# A nanobody against a Burkholderiales lytic transglycosylase

Our target is a lytic transglycosylase from Burkholderiales, possibly a single domain of the full protein: MLGRWGLLLCLAALLEAAPAHAERNCWIEAGARYRIDPGLLYAIAQLESGLNPRALGRNRDGSRDVGLMQINSSHLPLLARYGIGEEQLYDPCVSIHVAAWLLAGNFQRMGHSWTAVGAYNAASPGKRSLYASKIYRQLDPQTAARLTGAIDGASSREAPQR

Our starting binder is a nanobody of 122 residues: QVQLQESGGGLVQAGGSLRLSCAKSGRTLSIFKTGWFRQAPGKEREFVAAIWLSGGSTNYADSVKGRFTILRDKGMNTAYLQMNSLEPEDTAVYYCAAKDLAHLFAKGFGFWGQGTQVTVSS

Folding the sequences together gives this model.
Amino acid sequence: MLGRWGLLLCLAALLEAAPAHAERNCWIEAGARYRIDPGLLYAIAQLESGLNPRALGRNRDGSRDVGLMQINSSHLPLLARYGIGEEQLYDPCVSIHVAAWLLAGNFQRMGHSWTAVGAYNAASPGKRSLYASKIYRQLDPQTAARLTGAIDGASSREAPQR
Amino acid sequence: QVQLQESGGGLVQAGGSLRLSCAKSGRTLSIFKTGWFRQAPGKEREFVAAIWLSGGSTNYADSVKGRFTILRDKGMNTAYLQMNSLEPEDTAVYYCAAKDLAHLFAKGFGFWGQGTQVTVSS
């Protein structure tokens, strides 16, 4: 009686031991650290690399887009001040944290807006709008609603010092 | 929190070898870099070696290049400092340090061990 059930339990234990992510949930941790919705970070990864931490893009200007979040090599001089080189950008969690940090910088400079999301990938207003639309389409409905509410609420025009 | 415990220090004659160990415990999965530092009496703490846990990239102080090797185990919970051709000038307290992703953009290392004494006699 226990033999067939014992085999199933053994197989279930082996399946649970197969690449269960012992890694921390870096989407949630980076999102909390930089006040960015984890779903937004995930959507960027899907669009940029198809969730491939080994992705490498080559650009016409000689720069490269590296890893899960496709961090552009133009950021390497800045990252070097923190001991982060190109090699480290292939680590999925490093890539997520760097992307969240860069996006948070966009929000600080440009306001909490879809334009700031678009600036992750593009410099011109038109390309930023296109990129933001592509990100929005990657989102599940609940995440899209949550982000739209958070962005709209964060764009209040009332100054803190009135 | 991450906790670090050094071991393997002691007394050794010049020209000898020691291997230091740094055991990591707690929330260790977010550690991406481990380093070794040392402090001789009356001197400032100085960098010795570091390793990125992903990819295994290493960096060494000029004073130890070719003599010291930083290593890690497959489980990435233990880092080692293999010290060969030891000189009396290597006498110091050796500290293990670690850096986690929450402090990726902070200066220096965020977690430190208690230190282990290495004494090299002539």

The site is mostly helical. One side carries the target's Arg33 and Tyr34, another runs from Leu79 to Gln88, and Asp91 leads into a helix bearing Cys93, Val94, His97, Val98 and Trp101. The nanobody's CDR3 meets a largely nonpolar surface, where its Phe105 rests against the target's Tyr34, Leu79, Tyr82, Ile84, Val98 and Trp101. CDR2 lies by the target's Glu87, Gln88 and Asp91, and CDR1 by Glu23 and Arg24.

Every structure and binding effect we discuss is computed, and none has been measured. Residues are numbered sequentially along each chain, without an antibody numbering scheme. In each round we compare a variant with the parent sequence, meaning the best design so far.

## The polar rim at CDR2 and CDR1

We begin with S57T, which is predicted to be harmless but no help. The binder's Ser57 in CDR2 hydrogen-bonds to the target's Glu87, and threonine keeps both the hydroxyl and the bond. Nearby, the binder's Ser54 loses its contact with the target's Asp91, at no apparent cost. We keep the parent sequence.

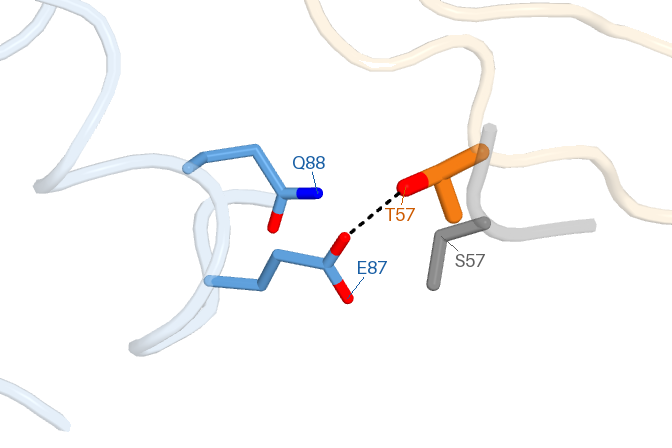
S57T beside Glu87 and Gln88, with the old side chain in gray, the new one in orange and the target's residues in blue. In every panel, a dashed line is a polar contact in that particular model; a bond that most other predictions lack is treated as absent in the text.

Round 2 puts S57N at the same position, and predicted binding is about unchanged. Asparagine offers an amide in place of the hydroxyl and still hydrogen-bonds to the target's Glu87. That carboxylate seems content with any of these small donors, so serine stays.

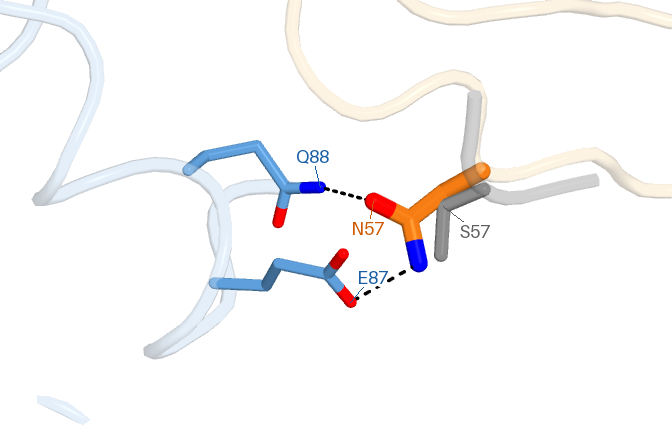
S57N with the target's Glu87 and Gln88.

Now we move to CDR1 for R27Y. This variant is expected to be neither a stronger nor a weaker binder. The binder's Arg27 sits close to the target's Arg24, so you might think removing one positive charge would help. But the variant cannot be placed on the target with confidence, and we cannot say what the tyrosine touches. Arginine remains.

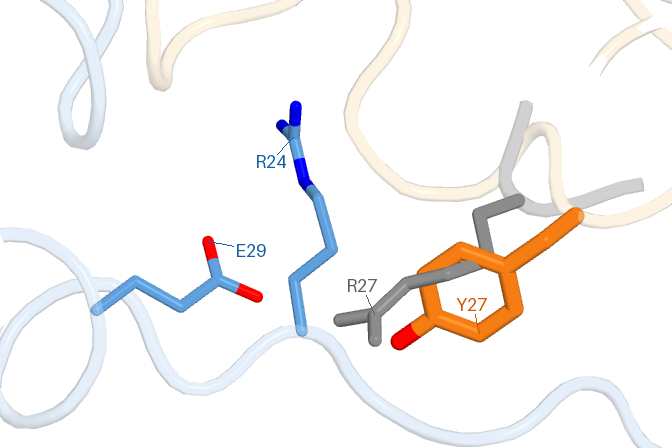
R27Y with the target's Arg24 and Glu29.

## CDR3 and the neighbouring CDR2 contacts

Round 4 brings L104R, which is predicted to destabilize the complex. In the parent sequence, Leu104 of CDR3 lies against the target's Ile84, one greasy side chain on another. The arginine variant has no reliable pose, so the explanation is an inference: a long, charged side chain is probably costly to bury on this nonpolar surface. We keep leucine.

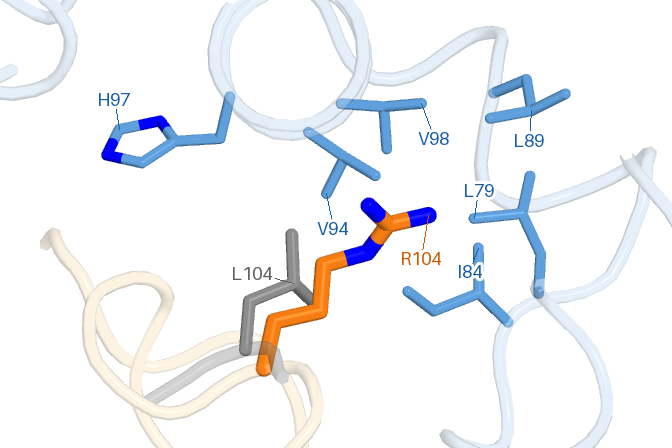
L104R, overlaid on the parent's pose, among the target's Leu79, Ile84, Leu89, Val94, His97 and Val98.

Next come S54Y and L104P together, and the result is expected to be a weaker binder. Ser54 and Leu104 normally touch the target's Asp91 and Ile84, respectively; here, the binding geometry is uncertain. Tyrosine could crowd the CDR2 contact, while proline shortens the CDR3 side chain and constrains its backbone. Either or both could be responsible, and neither is carried forward.

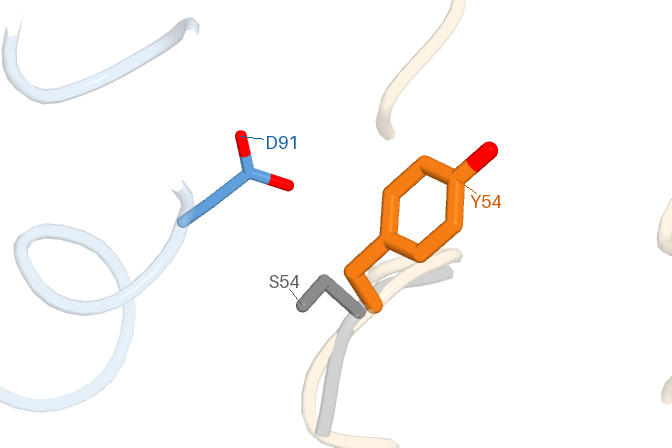
S54Y, overlaid on the parent's pose, beside the target's Asp91.

In round 6, S57T returns alongside L101I, a pairing predicted to be harmless, with no real gain. Isoleucine at CDR3 position 101 covers the same target residues as leucine: Cys93, Val94 and His97. Thr57 hydrogen-bonds to the target's Gln88 as well as Glu87. So the nonpolar patch appears to accept either branching pattern, and the parent sequence stands.

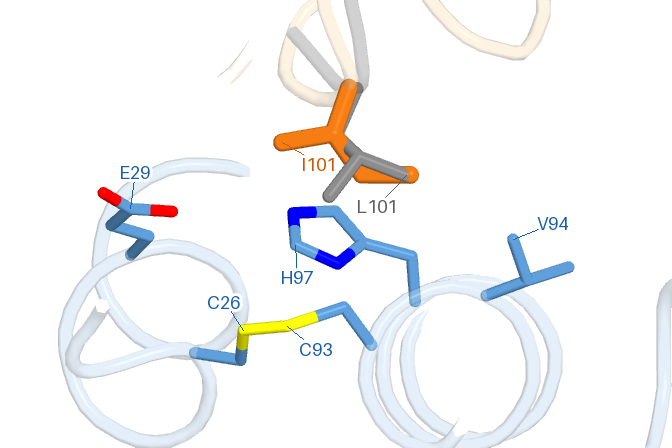
L101I with the target's Cys26, Glu29, Cys93, Val94 and His97.

What about S54T? It is predicted neither to boost nor to diminish binding. Threonine keeps serine's contact with the target's Asp91 and adds a hydrogen bond to it. Such a bond may do little more than replace one to water, which would explain the flat result. Serine stays.

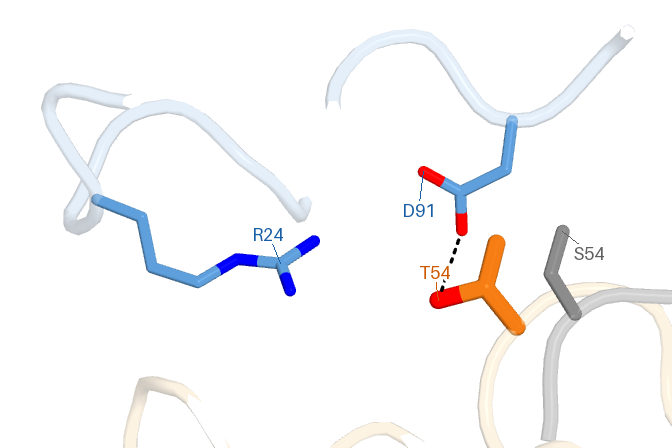
S54T with the target's Arg24 and Asp91.

Round 8 is A102L in CDR3, and it is predicted to boost binding greatly. Like alanine, leucine hydrogen-bonds through its backbone to the target's Arg33, so the local contact does not explain the gain. The differences lie elsewhere. The binder's Phe32 in CDR1 now settles against the target's Gly83, Ile84 and Gln88, while its Trp52 leaves Ile84. Perhaps the larger side chain shifts how the loops sit and lets that aromatic ring engage. This variant becomes the parent sequence.

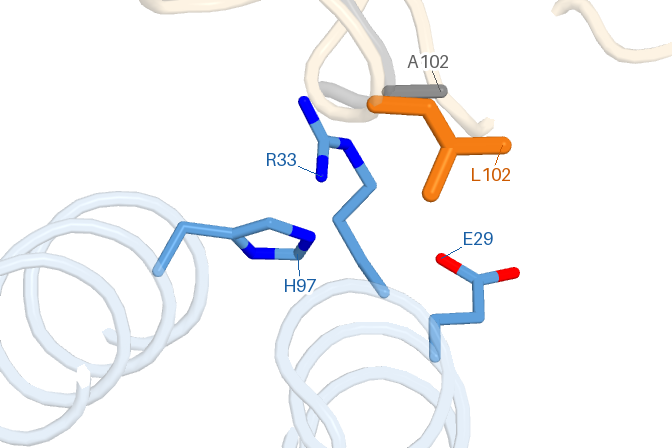
A102L with the target's Glu29, Arg33 and His97.

## CDR1 and the contacts around Gly83 and Gln88

On that background we try S30R, which is predicted to stabilize the complex. In the current parent, Ser30 of CDR1 only grazes the target's Glu29. Arginine reaches far enough to form a salt bridge with it, hydrogen-bond to the backbone of the target's Ala22, and lie against Ala22 and Cys26. Length and positive charge plausibly both suit this edge of the site. We carry Arg30 forward.

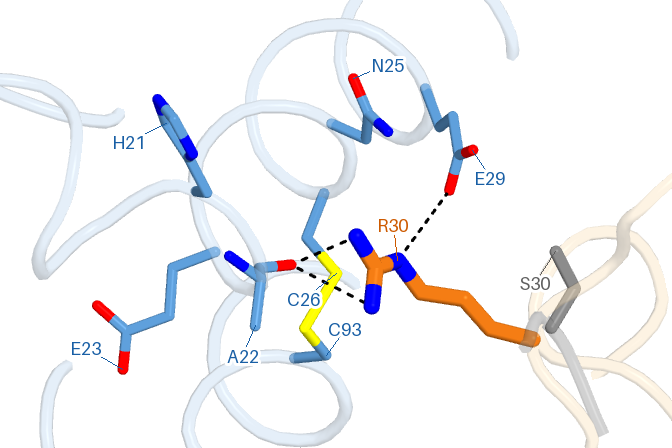
S30R with nearby target residues, including Ala22, Cys26 and Glu29.

Round 10 combines W52I in CDR2 with K107L in CDR3, and together they are predicted to be helpful. Trp52 hydrogen-bonds to the backbone of the target's Gly83 and leans on Gln88; isoleucine gives up the bond but packs against both residues. Lys107 has no consistent partner, whereas leucine meets the ring of the target's Tyr82. The binder's Ser54 also gains a backbone hydrogen bond to the target's Gln88. Better nonpolar packing is a reasonable reading, though we cannot divide the credit between the mutations. Both join the parent sequence.

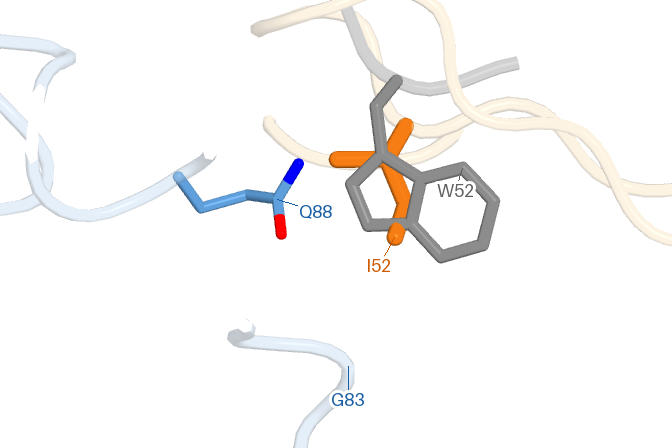
W52I with the target's Gly83 and Gln88.

We revisit S57T in this new setting, where it is predicted to leave the complex about as stable as before. By now the binder's Ser57 merely brushes the target's Gln88, and threonine only skims Glu87 and Gln88. The position seems too peripheral to matter much, and we keep serine.

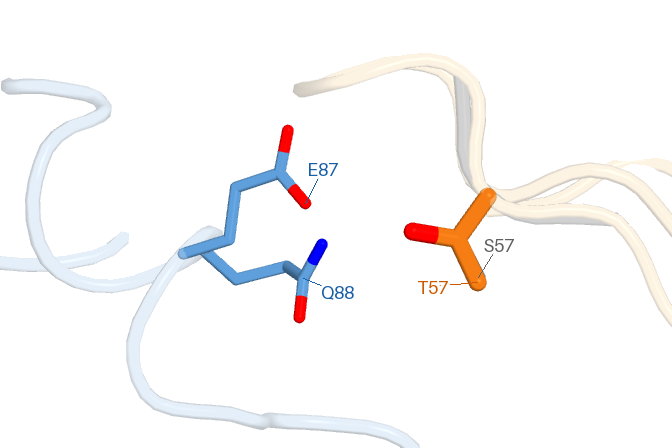
S57T in the updated parent sequence, with the target's Glu87 and Gln88.

With I52Q in round 12, we get what is expected to be a much weaker binder. Glutamine still touches the target's Gly83 and makes a new hydrogen bond to the backbone of Ala80, but it loses the packing against Gln88. Both tryptophan and isoleucine supply that contact, which suggests that this position needs hydrophobic bulk and that a hydrogen bond is a poor substitute. Ile52 stays.

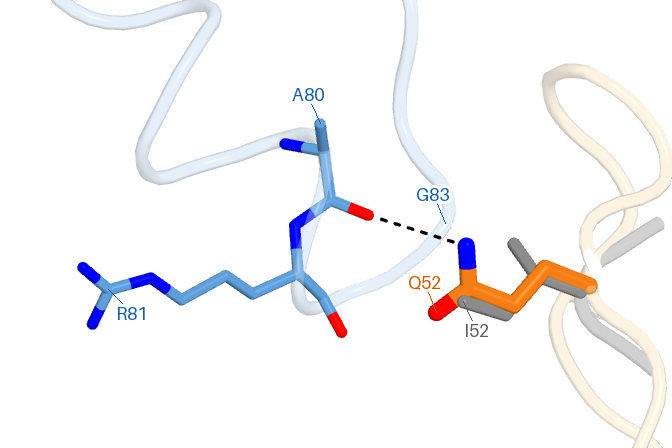
I52Q with the target's Ala80, Arg81 and Gly83, the parent binder overlaid on the variant's pose.

## Along the three loops

Back in CDR3, A106S is predicted to be harmless, without offering an advantage. Alanine and serine both make only glancing contact with the target's Tyr82, so the hydroxyl finds little to do. The binder's Arg30 loses its hydrogen bond to the target's Ala22 and its contact with Cys26, apparently without penalty. We retain alanine.

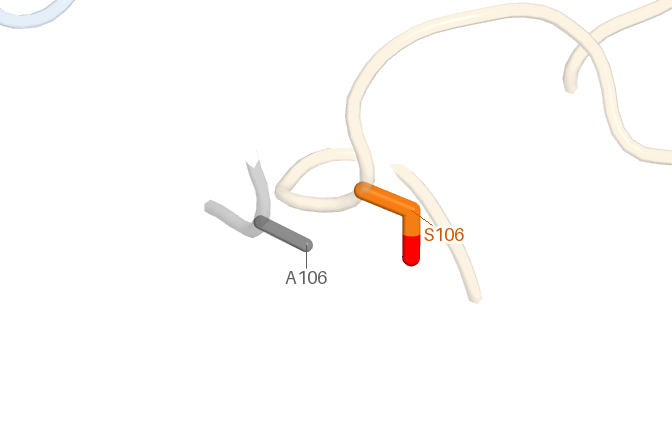
A106S, with no target residue near enough to be drawn.

Round 14 tests S54A in CDR2, and the variant is expected to bind about as well as the parent sequence. Alanine keeps the backbone hydrogen bond to the target's Gln88 and the contact with Asp91, and also packs against Gln88. Arg30 again lets go of the target's Ala22 backbone. The hydroxyl at position 54 looks dispensable, but with no gain we keep serine.

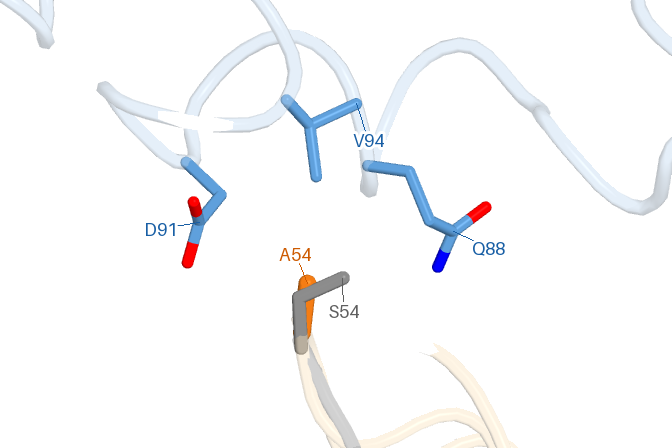
S54A with the target's Gln88, Asp91 and Val94.

Then we pair L29S in CDR1 with L104I in CDR3, which is predicted to diminish binding. Leu29 has no stable target contact in this parent, and serine only grazes the target's Glu29. Isoleucine at 104 still meets the target's Ile84. Elsewhere, the binder's Arg30 trades its contacts with the target's Ala22 and Cys26 for a salt bridge to Asp91, and its Leu102 picks up packing against the target's Arg33. These contacts offer no clear explanation. Leu29 may support its own loop, or position 104 may need leucine's particular shape. Both mutations are dropped.

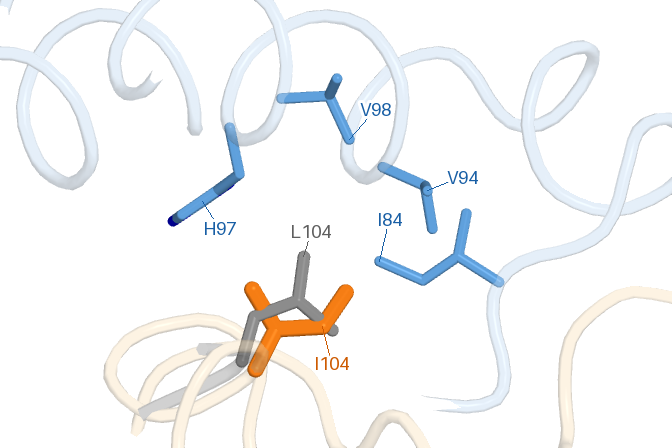
L104I with the target's Ile84, Val94, His97 and Val98.

Round 16 is G110P in CDR3, predicted neither to stabilize nor to destabilize the complex. Neither glycine nor proline holds a steady contact with the target. The binder's Leu102 gains packing on the target's Arg33, while its Arg30 loses the hydrogen bond to Ala22. Proline restricts the backbone, but that brings no evident benefit here, so glycine remains.

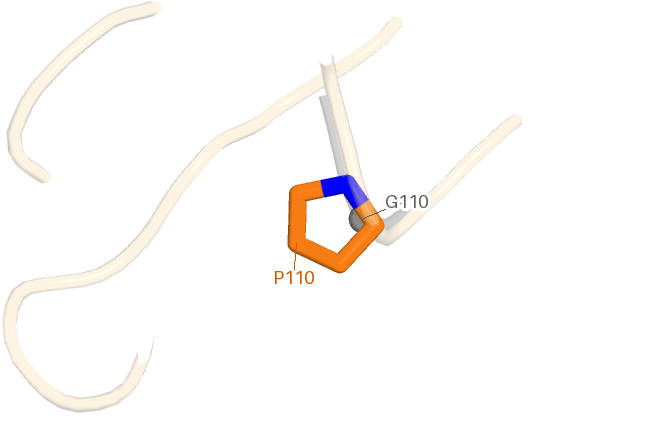
G110P, with no target residue close enough to appear.

## The whole interface

The best design is the one from round 10, carrying S30R, W52I, A102L and K107L. It is expected to be a much stronger binder than the starting nanobody, and its interface is modelled with confidence.

Here is its sequence: QVQLQESGGGLVQAGGSLRLSCAKSGRTLRIFKTGWFRQAPGKEREFVAAIILSGGSTNYADSVKGRFTILRDKGMNTAYLQMNSLEPEDTAVYYCAAKDLLHLFALGFGFWGQGTQVTVSS

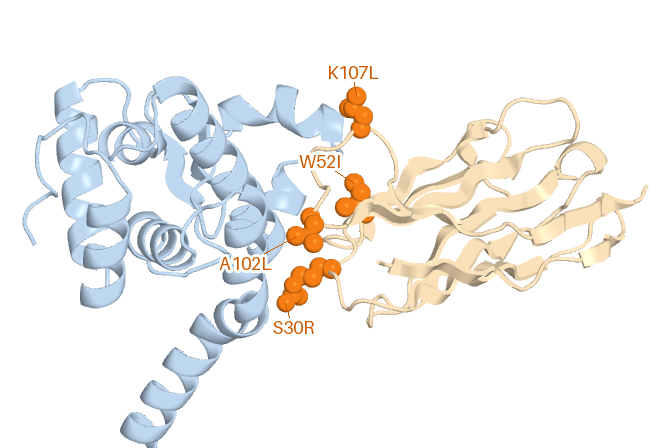
The final complex, with the target in pale blue, the binder in pale orange and the side chains that differ from the start as orange spheres.

So what does this target want? The predictions favor a hydrophobic core built around CDR3. The binder's Phe105, never mutated here, stays against the target's Tyr34, Leu79, Tyr82, Ile84, Val98 and Trp101. Beside it, Leu104 covers the target's Ile84, Leu107 meets Tyr82, and Leu101, for which isoleucine seems an acceptable substitute, covers Cys93 and His97. Leucine is strongly preferred over alanine at 102, where it keeps the backbone bond to the target's Arg33 and, in the final model, packs on Glu29.

Around the target's Gly83 and Gln88, the predictions favor nonpolar bulk, supplied by the binder's Phe32 and Ile52. At position 30 they favor arginine's long, positive side chain, although its partners vary between models and the final one shows contacts with the target's Ala22 and Cys26 rather than the Glu29 salt bridge. Small residues suffice at binder positions 54, 57 and 106.

They argue against glutamine at 52 and against replacing Leu104, most clearly with arginine, since proline and isoleucine appear only alongside other mutations. And they give little reason to chase extra hydrogen bonds at the CDR2 rim, least of all at the expense of nonpolar packing.